# Mutating a nanobody against a stress-response A/B barrel protein

The target was a stress-response A/B barrel domain-containing protein.

Target sequence: MTIRNVVMWKLATEDPAERAEQAARIKAGLESLPAAVPEILSFEVGIDALFPGDNHDVVLIGDFADAEALQRYIDAPAHKEVAGYIRTVVGGRSAVDFEL

Starting nanobody, numbered sequentially rather than by an antibody scheme: QVQLVETGGGLVQPGGSLRLSCTASGFIFPIYDMHWVRQAPGKGLEWLSSIRFDTGATSYADSVKGRFTISRDNAKNTLYLQMNSLQPDDTAVYFCARSDLTPKSGELAYWGQGTQVTVSS

Computed backbone of the complex, before any changes:
């Protein structure tokens, strides 16, 4: 059963220029993952357009063949590098993994 | 492990051109701003150019503006420097460099081994 992973991040910074820079860098990092992680069936990344600073700043929607594929993605070196950067700038994270 | 490997250096006559390449591995190239730096014999390091990860916006030192062009190909994990109208003062070892993304530092933390460019008659 396909698993849909939805993750949203709120950046810790209150400076609008830093927030925009960091959101762009998170998006670029996440969008580089499908080339490095074959478990990713589809990936969509969005940056909040309307209420930066109030809403969460970045969203990821990814599809995986099953829970084991999701776990291999989580453990992949490329994912760990992107997640490592995100942890240095994030103030909050919310996630849901559900069956399609 | 981060690796940056420069190629394309060599001997060229004044007024000539060279294109340097820097192949990156061991990190997610598309999320980093990239830089070219050189060191002439007996001199300190001179920053030459940078290119943004997201917009591709470029910056140049006055000494090379109009003669050098930085570019990148994220699909190939490769940074380029096109150098035109080379003069003897451009003789140096050329390095590509990557910045550190931590909030504490914007310093160029990782460097290649460099490639020698010699401009001589």
């Amino acid at each position: 059963m396909t698993i849909r992973n939805v993750v949203m991040w709120k950046l810790a910074t209150e400076d609008p220029a830093e927030r925009a820079e960091q959101a762009a860098r998170i998006k670029a990092g996440l969008e580089s993952l499908p080339a490095a992680v074959p478990e990713i069936l589809s990936f969509e990344v969005g940056i909040d357009a309307l209420f930066p600073g109030d809403n969460h700043d970045v969203v990821l929607i990814g599809d995986f063949a099953d829970a084991e594929a999701l776990q291999r993605y989580i453990d992949a070196p490329a994912h760990k590098e992107v997640a490592g950067y995100i942890r240095t700038v994030v103030g909050g994270r919310s996630a849901v993994d559900f069956e399609l | 492990q981060v690796q940056l490997v420069e190629t394309g250096g060599g001997l060229v006559q004044p007024g000539g051109s060279l294109r340097l390449s820097c192949t990156a591995s061991g990190f997610i190239f598309p999320i980093y701003d990239m830089h070219w730096v050189r060191q002439a014999p007996g001199k300190g390091l001179e920053w030459l150019s940078s290119i943004r990860f997201d917009t591709g916006a470029t910056s140049y030192a006055d000494s090379v503006k109009g003669r050098f062009t930085i570019s990148r190909d994220n699909a190939k994990n490769t940074l380029y420097l096109q150098m035109n109208s080379l003069q003897p003062d451009d003789t140096a070892v050329y390095f590509c460099a990557r910045s550190d993304l931590t909030p504490k530092s914007g310093e160029l933390a990782y460097w290649g081994q460099g490639t020698q460019v010699t401009v001589s008659s």

All structures and binding outcomes here were predicted by a model, and none was measured in an assay.

## 1. P30W and I31W

P30W and I31W, both in CDR1, together lowered computed binding. The binder's P30 had only grazed target A28, while I31 had rested against A28 and made a backbone hydrogen bond to target R25. The candidate could not be placed reliably on the target. Two adjacent tryptophans may have been too bulky, and the starting sequence remained the working design.

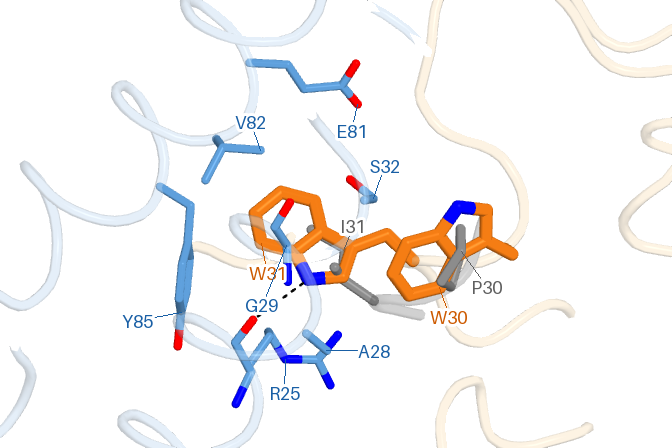
P30W and I31W, with old side chains in gray, new ones in orange, and target residues including R25, A28 and E81 in blue. In every panel, a dashed line is a polar contact in that particular model; some don't hold up in repeat predictions, and the text doesn't count them.

## 2. E107G and L108Y

With E107G and L108Y in CDR3, computed binding stayed about level, and the pair was not kept. Neither original residue had touched the target consistently, and the candidate's placement was too uncertain to interpret.

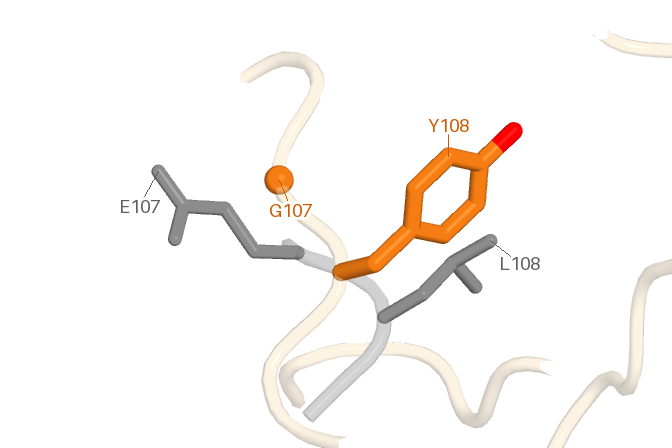
E107G and L108Y, with no target residue near enough to draw.

## 3. L101D

The CDR3 mutation L101D sent computed binding down and was dropped. The leucine had lain against target R25 and Y85, whereas the aspartate version had no dependable pose. An acid might seem a natural partner for arginine, but the result suggested that nonpolar contact mattered more here.

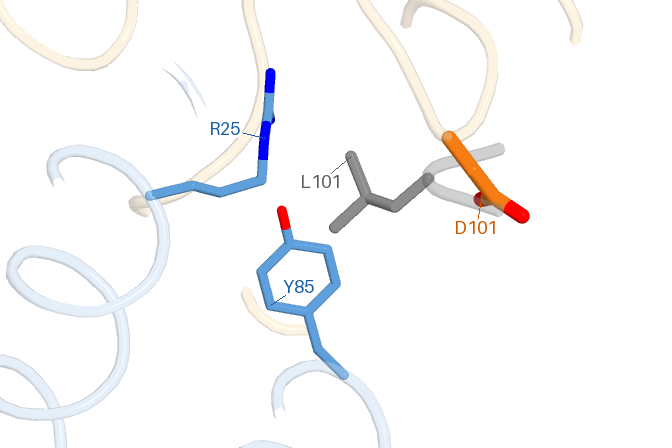
L101D beside target R25 and Y85.

## 4. I31T

After I31T in CDR1, computed binding fell, so isoleucine stayed. No trustworthy pose showed what became of its contacts with target R25 and A28. Threonine is branched like isoleucine but smaller and polar, and it probably covered the alanine's methyl group less well.

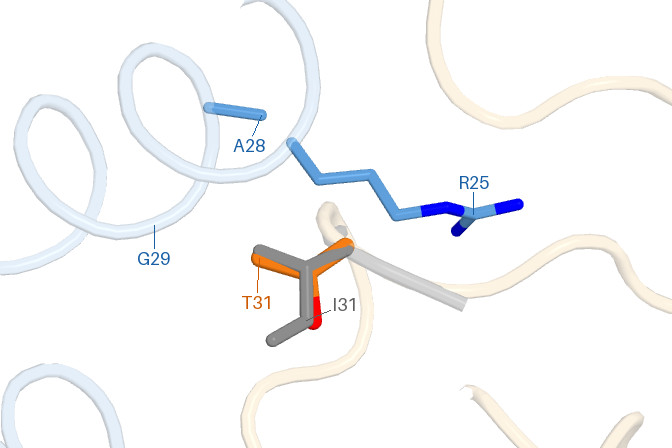
I31T beside target R25, A28 and G29.

## 5. D54L

D54L in CDR2 raised computed binding and entered the working design. The aspartate had sat near target E21, another negative charge. Leucine made no consistent contact, so relief of that repulsion was the likeliest explanation. Elsewhere, binder Y32 gained a hydrogen bond to target E81, and binder I28 lost contact with target V82.

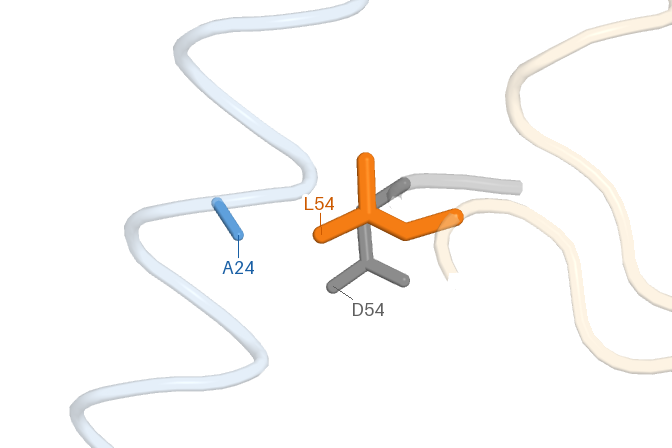
D54L beside target A24.

## 6. D100E

D100E in CDR3 left computed binding essentially unchanged and was not adopted. The mutation lengthened the side chain while preserving its charge, and neither acid engaged the target steadily.

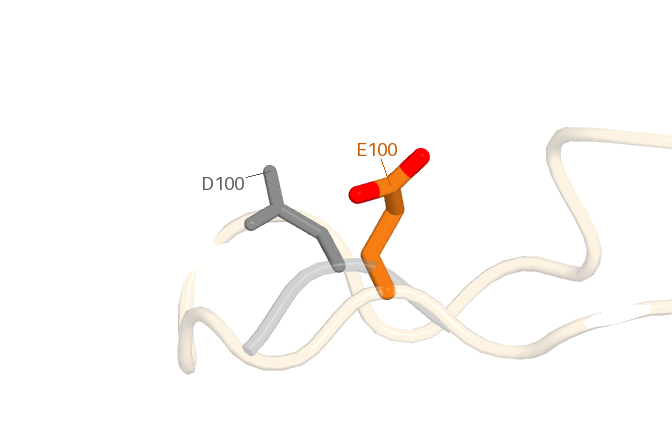
D100E, with no target residue within drawing range.

## 7. Y32R

Y32R in CDR1 brought computed binding down, and tyrosine was retained. It had both hydrogen-bonded to target E81 and leaned against it, and arginine replaced those contacts with a salt bridge. The charge pair apparently did not make up for the ring's fit, perhaps because arginine is flexible and costly to strip of water.

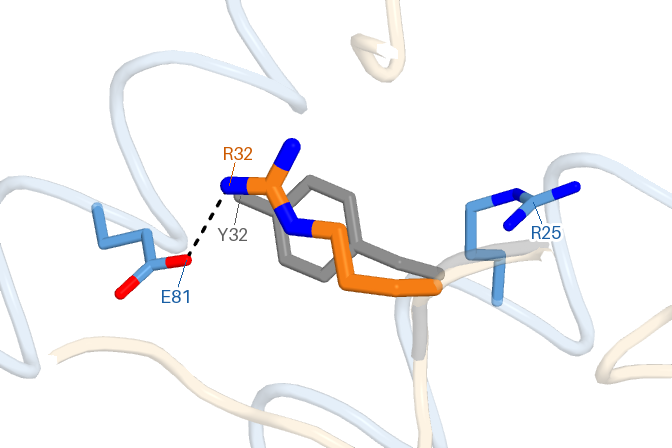
Y32R beside target R25 and E81.

## 8. P30L

With P30L in CDR1, computed binding went up, and this candidate became the working design. Proline had made no lasting contact in the preceding design, but leucine reached target A28. Alanine's small side chain plausibly left room for a medium-sized nonpolar partner.

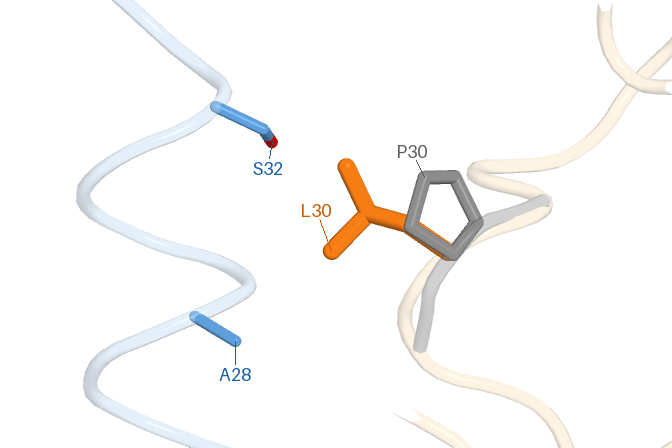
P30L beside target A28 and S32.

## 9. F53Y

F53Y in CDR2 caused a large drop in computed binding and was rejected. Phenylalanine had nestled against target E21, A24 and R25. Tyrosine still touched E21 and R25 and added a hydrogen bond to the E21 backbone, but it lost A24. Binder D33 also ceased to lie near the like-charged target E21. Despite these apparent gains, the hydroxyl may have pulled the ring off a favorable nonpolar seat.

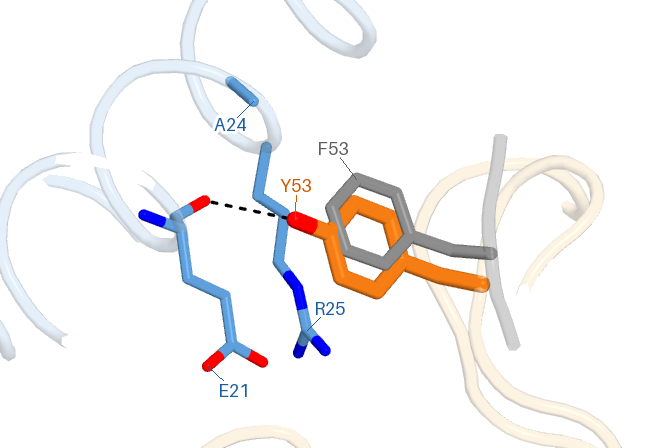
F53Y beside target E21, A24 and R25.

## 10. F27N and I31Q

Combining F27N and I31Q in CDR1 drove computed binding far down, and both were discarded. Binder F27 had only brushed target E81, while I31 had held target R25 and A28. The candidate had no reliable pose. The loss echoed the polar substitution I31T, although F27N could also have contributed.

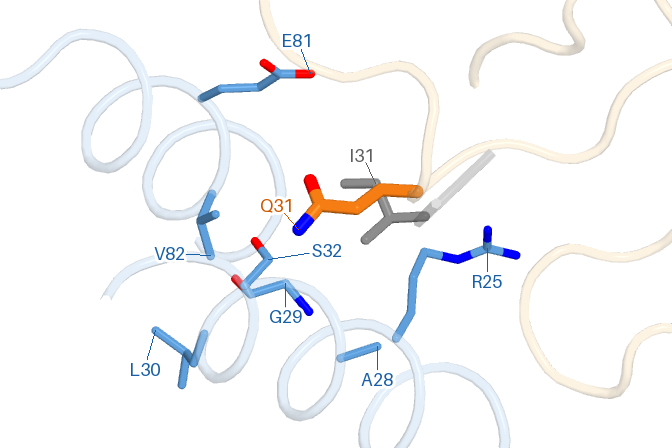
I31Q laid onto the earlier design's pose, with target residues including R25, A28 and G29.

## 11. T102G and L108I

T102G and L108I in CDR3 lifted computed binding, and both were carried forward. Glycine lightly touched target Y85, T88 and V89, where threonine had made no stable contact. Position 108 stayed out of the interface. Binder Y32 also gained packing against target E81, and binder D33 no longer sat near target E21. Glycine may have let the loop settle closer, but the two mutations' effects were not separated.

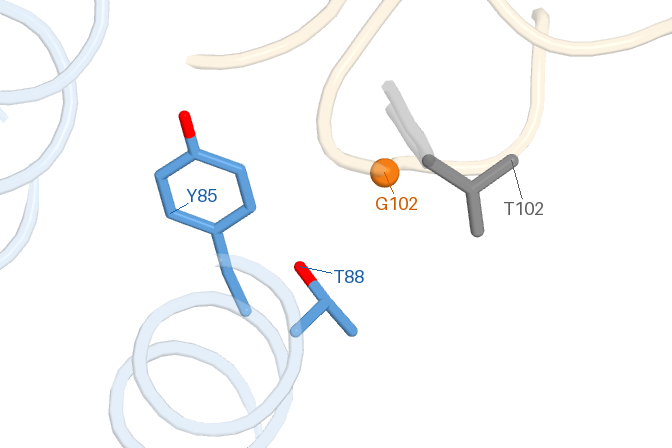
T102G beside target Y85 and T88.

## 12. R52M and G102T

When R52M in CDR2 was paired with the reversion G102T, computed binding declined, and neither was kept. Methionine gave up the salt bridge to target E21, though it also removed a positive charge near target R25. Threonine lost glycine's light contacts. Binder F53 gained target A28, while binder I28 and Y32 lost packing against target A78 and E81, respectively. Either mutation could have caused the decline.

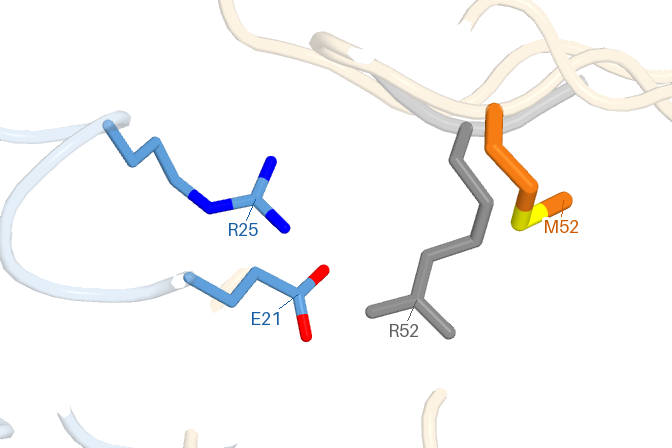
R52M beside target E21 and R25.

## 13. I28R

I28R in CDR1 cut computed binding sharply and was set aside. Like isoleucine, arginine touched target A78 and E81 and made a backbone hydrogen bond to E81. Binder L30 even gained contact with target S32. These contacts did not explain the loss.

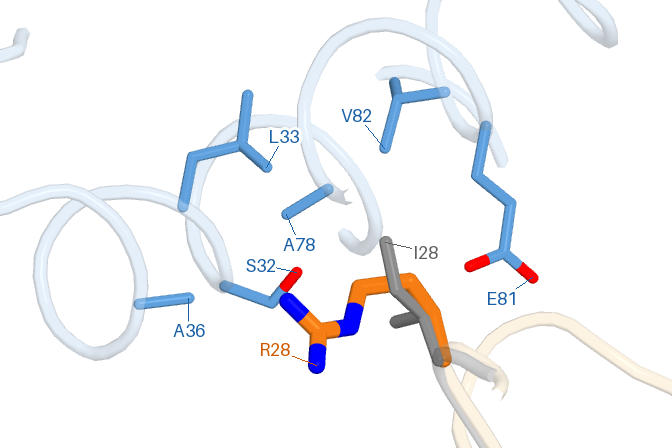
I28R among target residues including L33, A78, E81 and V82.

## 14. L30S and Y32D

With L30S and Y32D in CDR1, computed binding fell steeply, leaving the working design as it was. No credible pose emerged. Serine removed the leucine that had covered target A28, and aspartate put a negative charge where tyrosine had bonded to target E81. Both lost packing and repulsion were plausible causes.

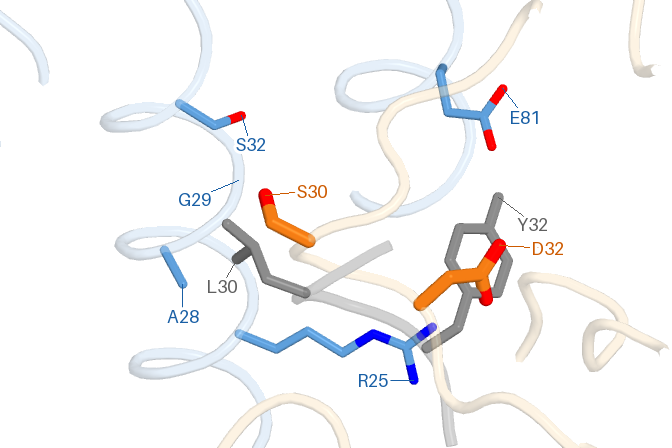
L30S and Y32D near target residues including A28, S32 and E81.

## 15. F53Y

F53Y, now on the design carrying G102 and I108, again took computed binding far down and was rejected. Tyrosine once more traded contact with target A24 for a hydrogen bond to the backbone of target E21, and binder I28 lost target A78. The repeat strengthened the inference that this site disfavored a hydroxyl on the ring.

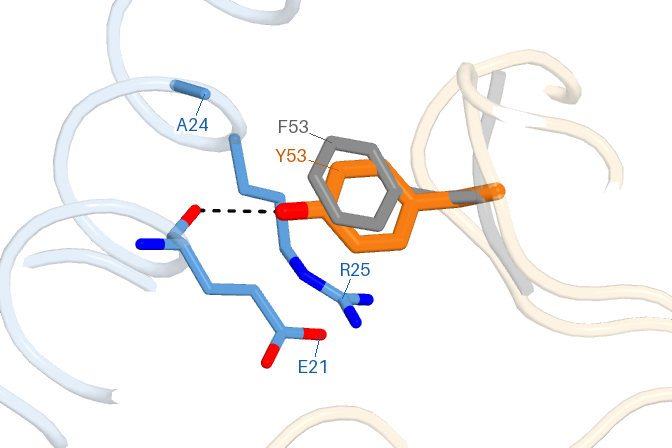
F53Y with target E21, A24 and R25.

## 16. S105P and E107P

S105P and E107P in CDR3 moved computed binding up and joined the working design. Neither position had a persistent target contact before or after. Proline restricts the backbone, so the pair may have steadied a useful loop shape, but the contacts offered no direct explanation.

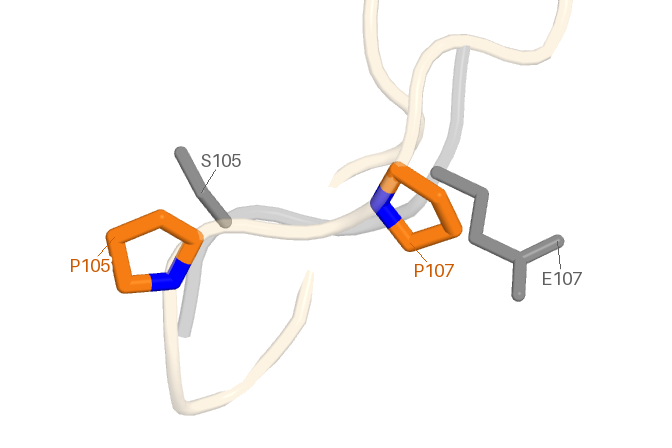
S105P and E107P, with no target residue close enough to show.

## 17. I28P and K104S

I28P in CDR1 and K104S in CDR3 together lowered computed binding greatly and were dropped. Proline still touched target E81 but lost the backbone hydrogen bond, consistent with its lack of an amide hydrogen. Serine lost the lysine's salt bridge to target E18. Each mutation removed a polar interaction, so neither could be singled out.

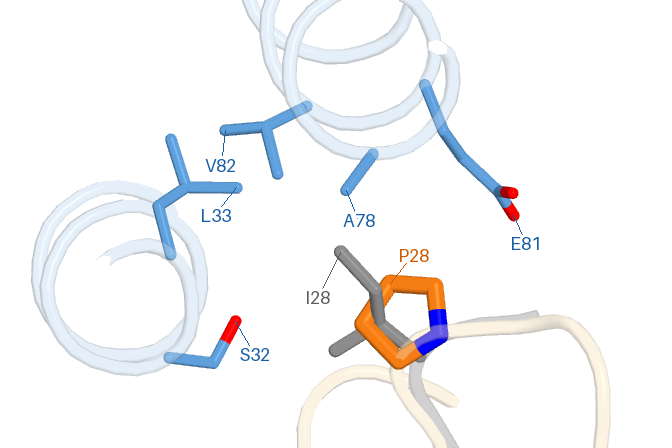
I28P among target residues including A78, E81 and V82.

## 18. I28V and G102Y

After I28V in CDR1 and G102Y in CDR3, computed binding plunged, and the pair was not kept. Valine preserved both the packing and the backbone hydrogen bond with target E81. Tyrosine only skimmed target T88, while neighboring binder P103 lost its backbone hydrogen bond to target Q22 and its packing against T88. This suggested that the large ring disturbed the loop, although a cost from valine was not excluded.

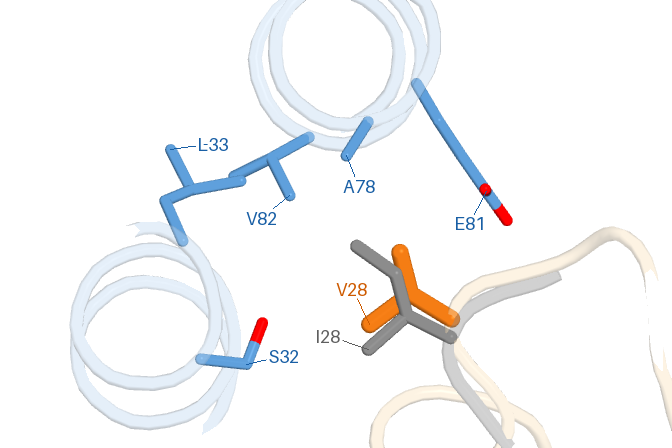
I28V among target residues including L33, A78 and E81.

## The resulting design and what the target favored

Candidate 16 was the best overall, with computed binding far above that of the start. It carried P30L, D54L, T102G, S105P, E107P and L108I, and its interface on the target's helices was predicted with confidence.

Final sequence: QVQLVETGGGLVQPGGSLRLSCTASGFIFLIYDMHWVRQAPGKGLEWLSSIRFLTGATSYADSVKGRFTISRDNAKNTLYLQMNSLQPDDTAVYFCARSDLGPKPGPIAYWGQGTQVTVSS

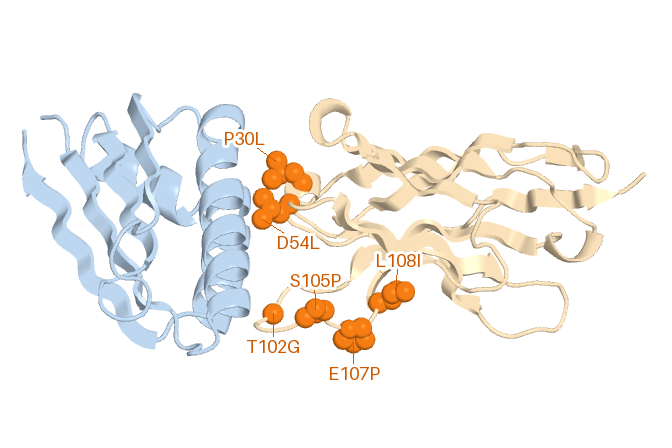
The final complex, with the target in pale blue, the binder in pale orange and side chains that differ from the start as orange spheres.

The predictions favored nonpolar binder side chains over target A24, R25 and A28, supplied by L30, I31, F53 and L54, with L101 lying against target R25 and Y85. At target E81, they favored isoleucine at binder position 28 and tyrosine at 32, each combining packing with a hydrogen bond. Binder R52 and K104 formed salt bridges with target E21 and E18, respectively, though neither was mutated alone.

In CDR3, the favored design had glycine at 102 and prolines at 105 and 107, all introduced in paired mutations. In that loop, P103 rested on target T88 and V89 and made a backbone hydrogen bond to target Q22.

The predictions argued against acids at binder positions 54 and 101, polar residues at 31, arginine at 28 or 32, and tyrosine at 53. Less certainly, they disfavored large aromatic rings at 30, 31 and 102. At both 32 and 53, computed binding went down when a new polar interaction came at the expense of existing packing.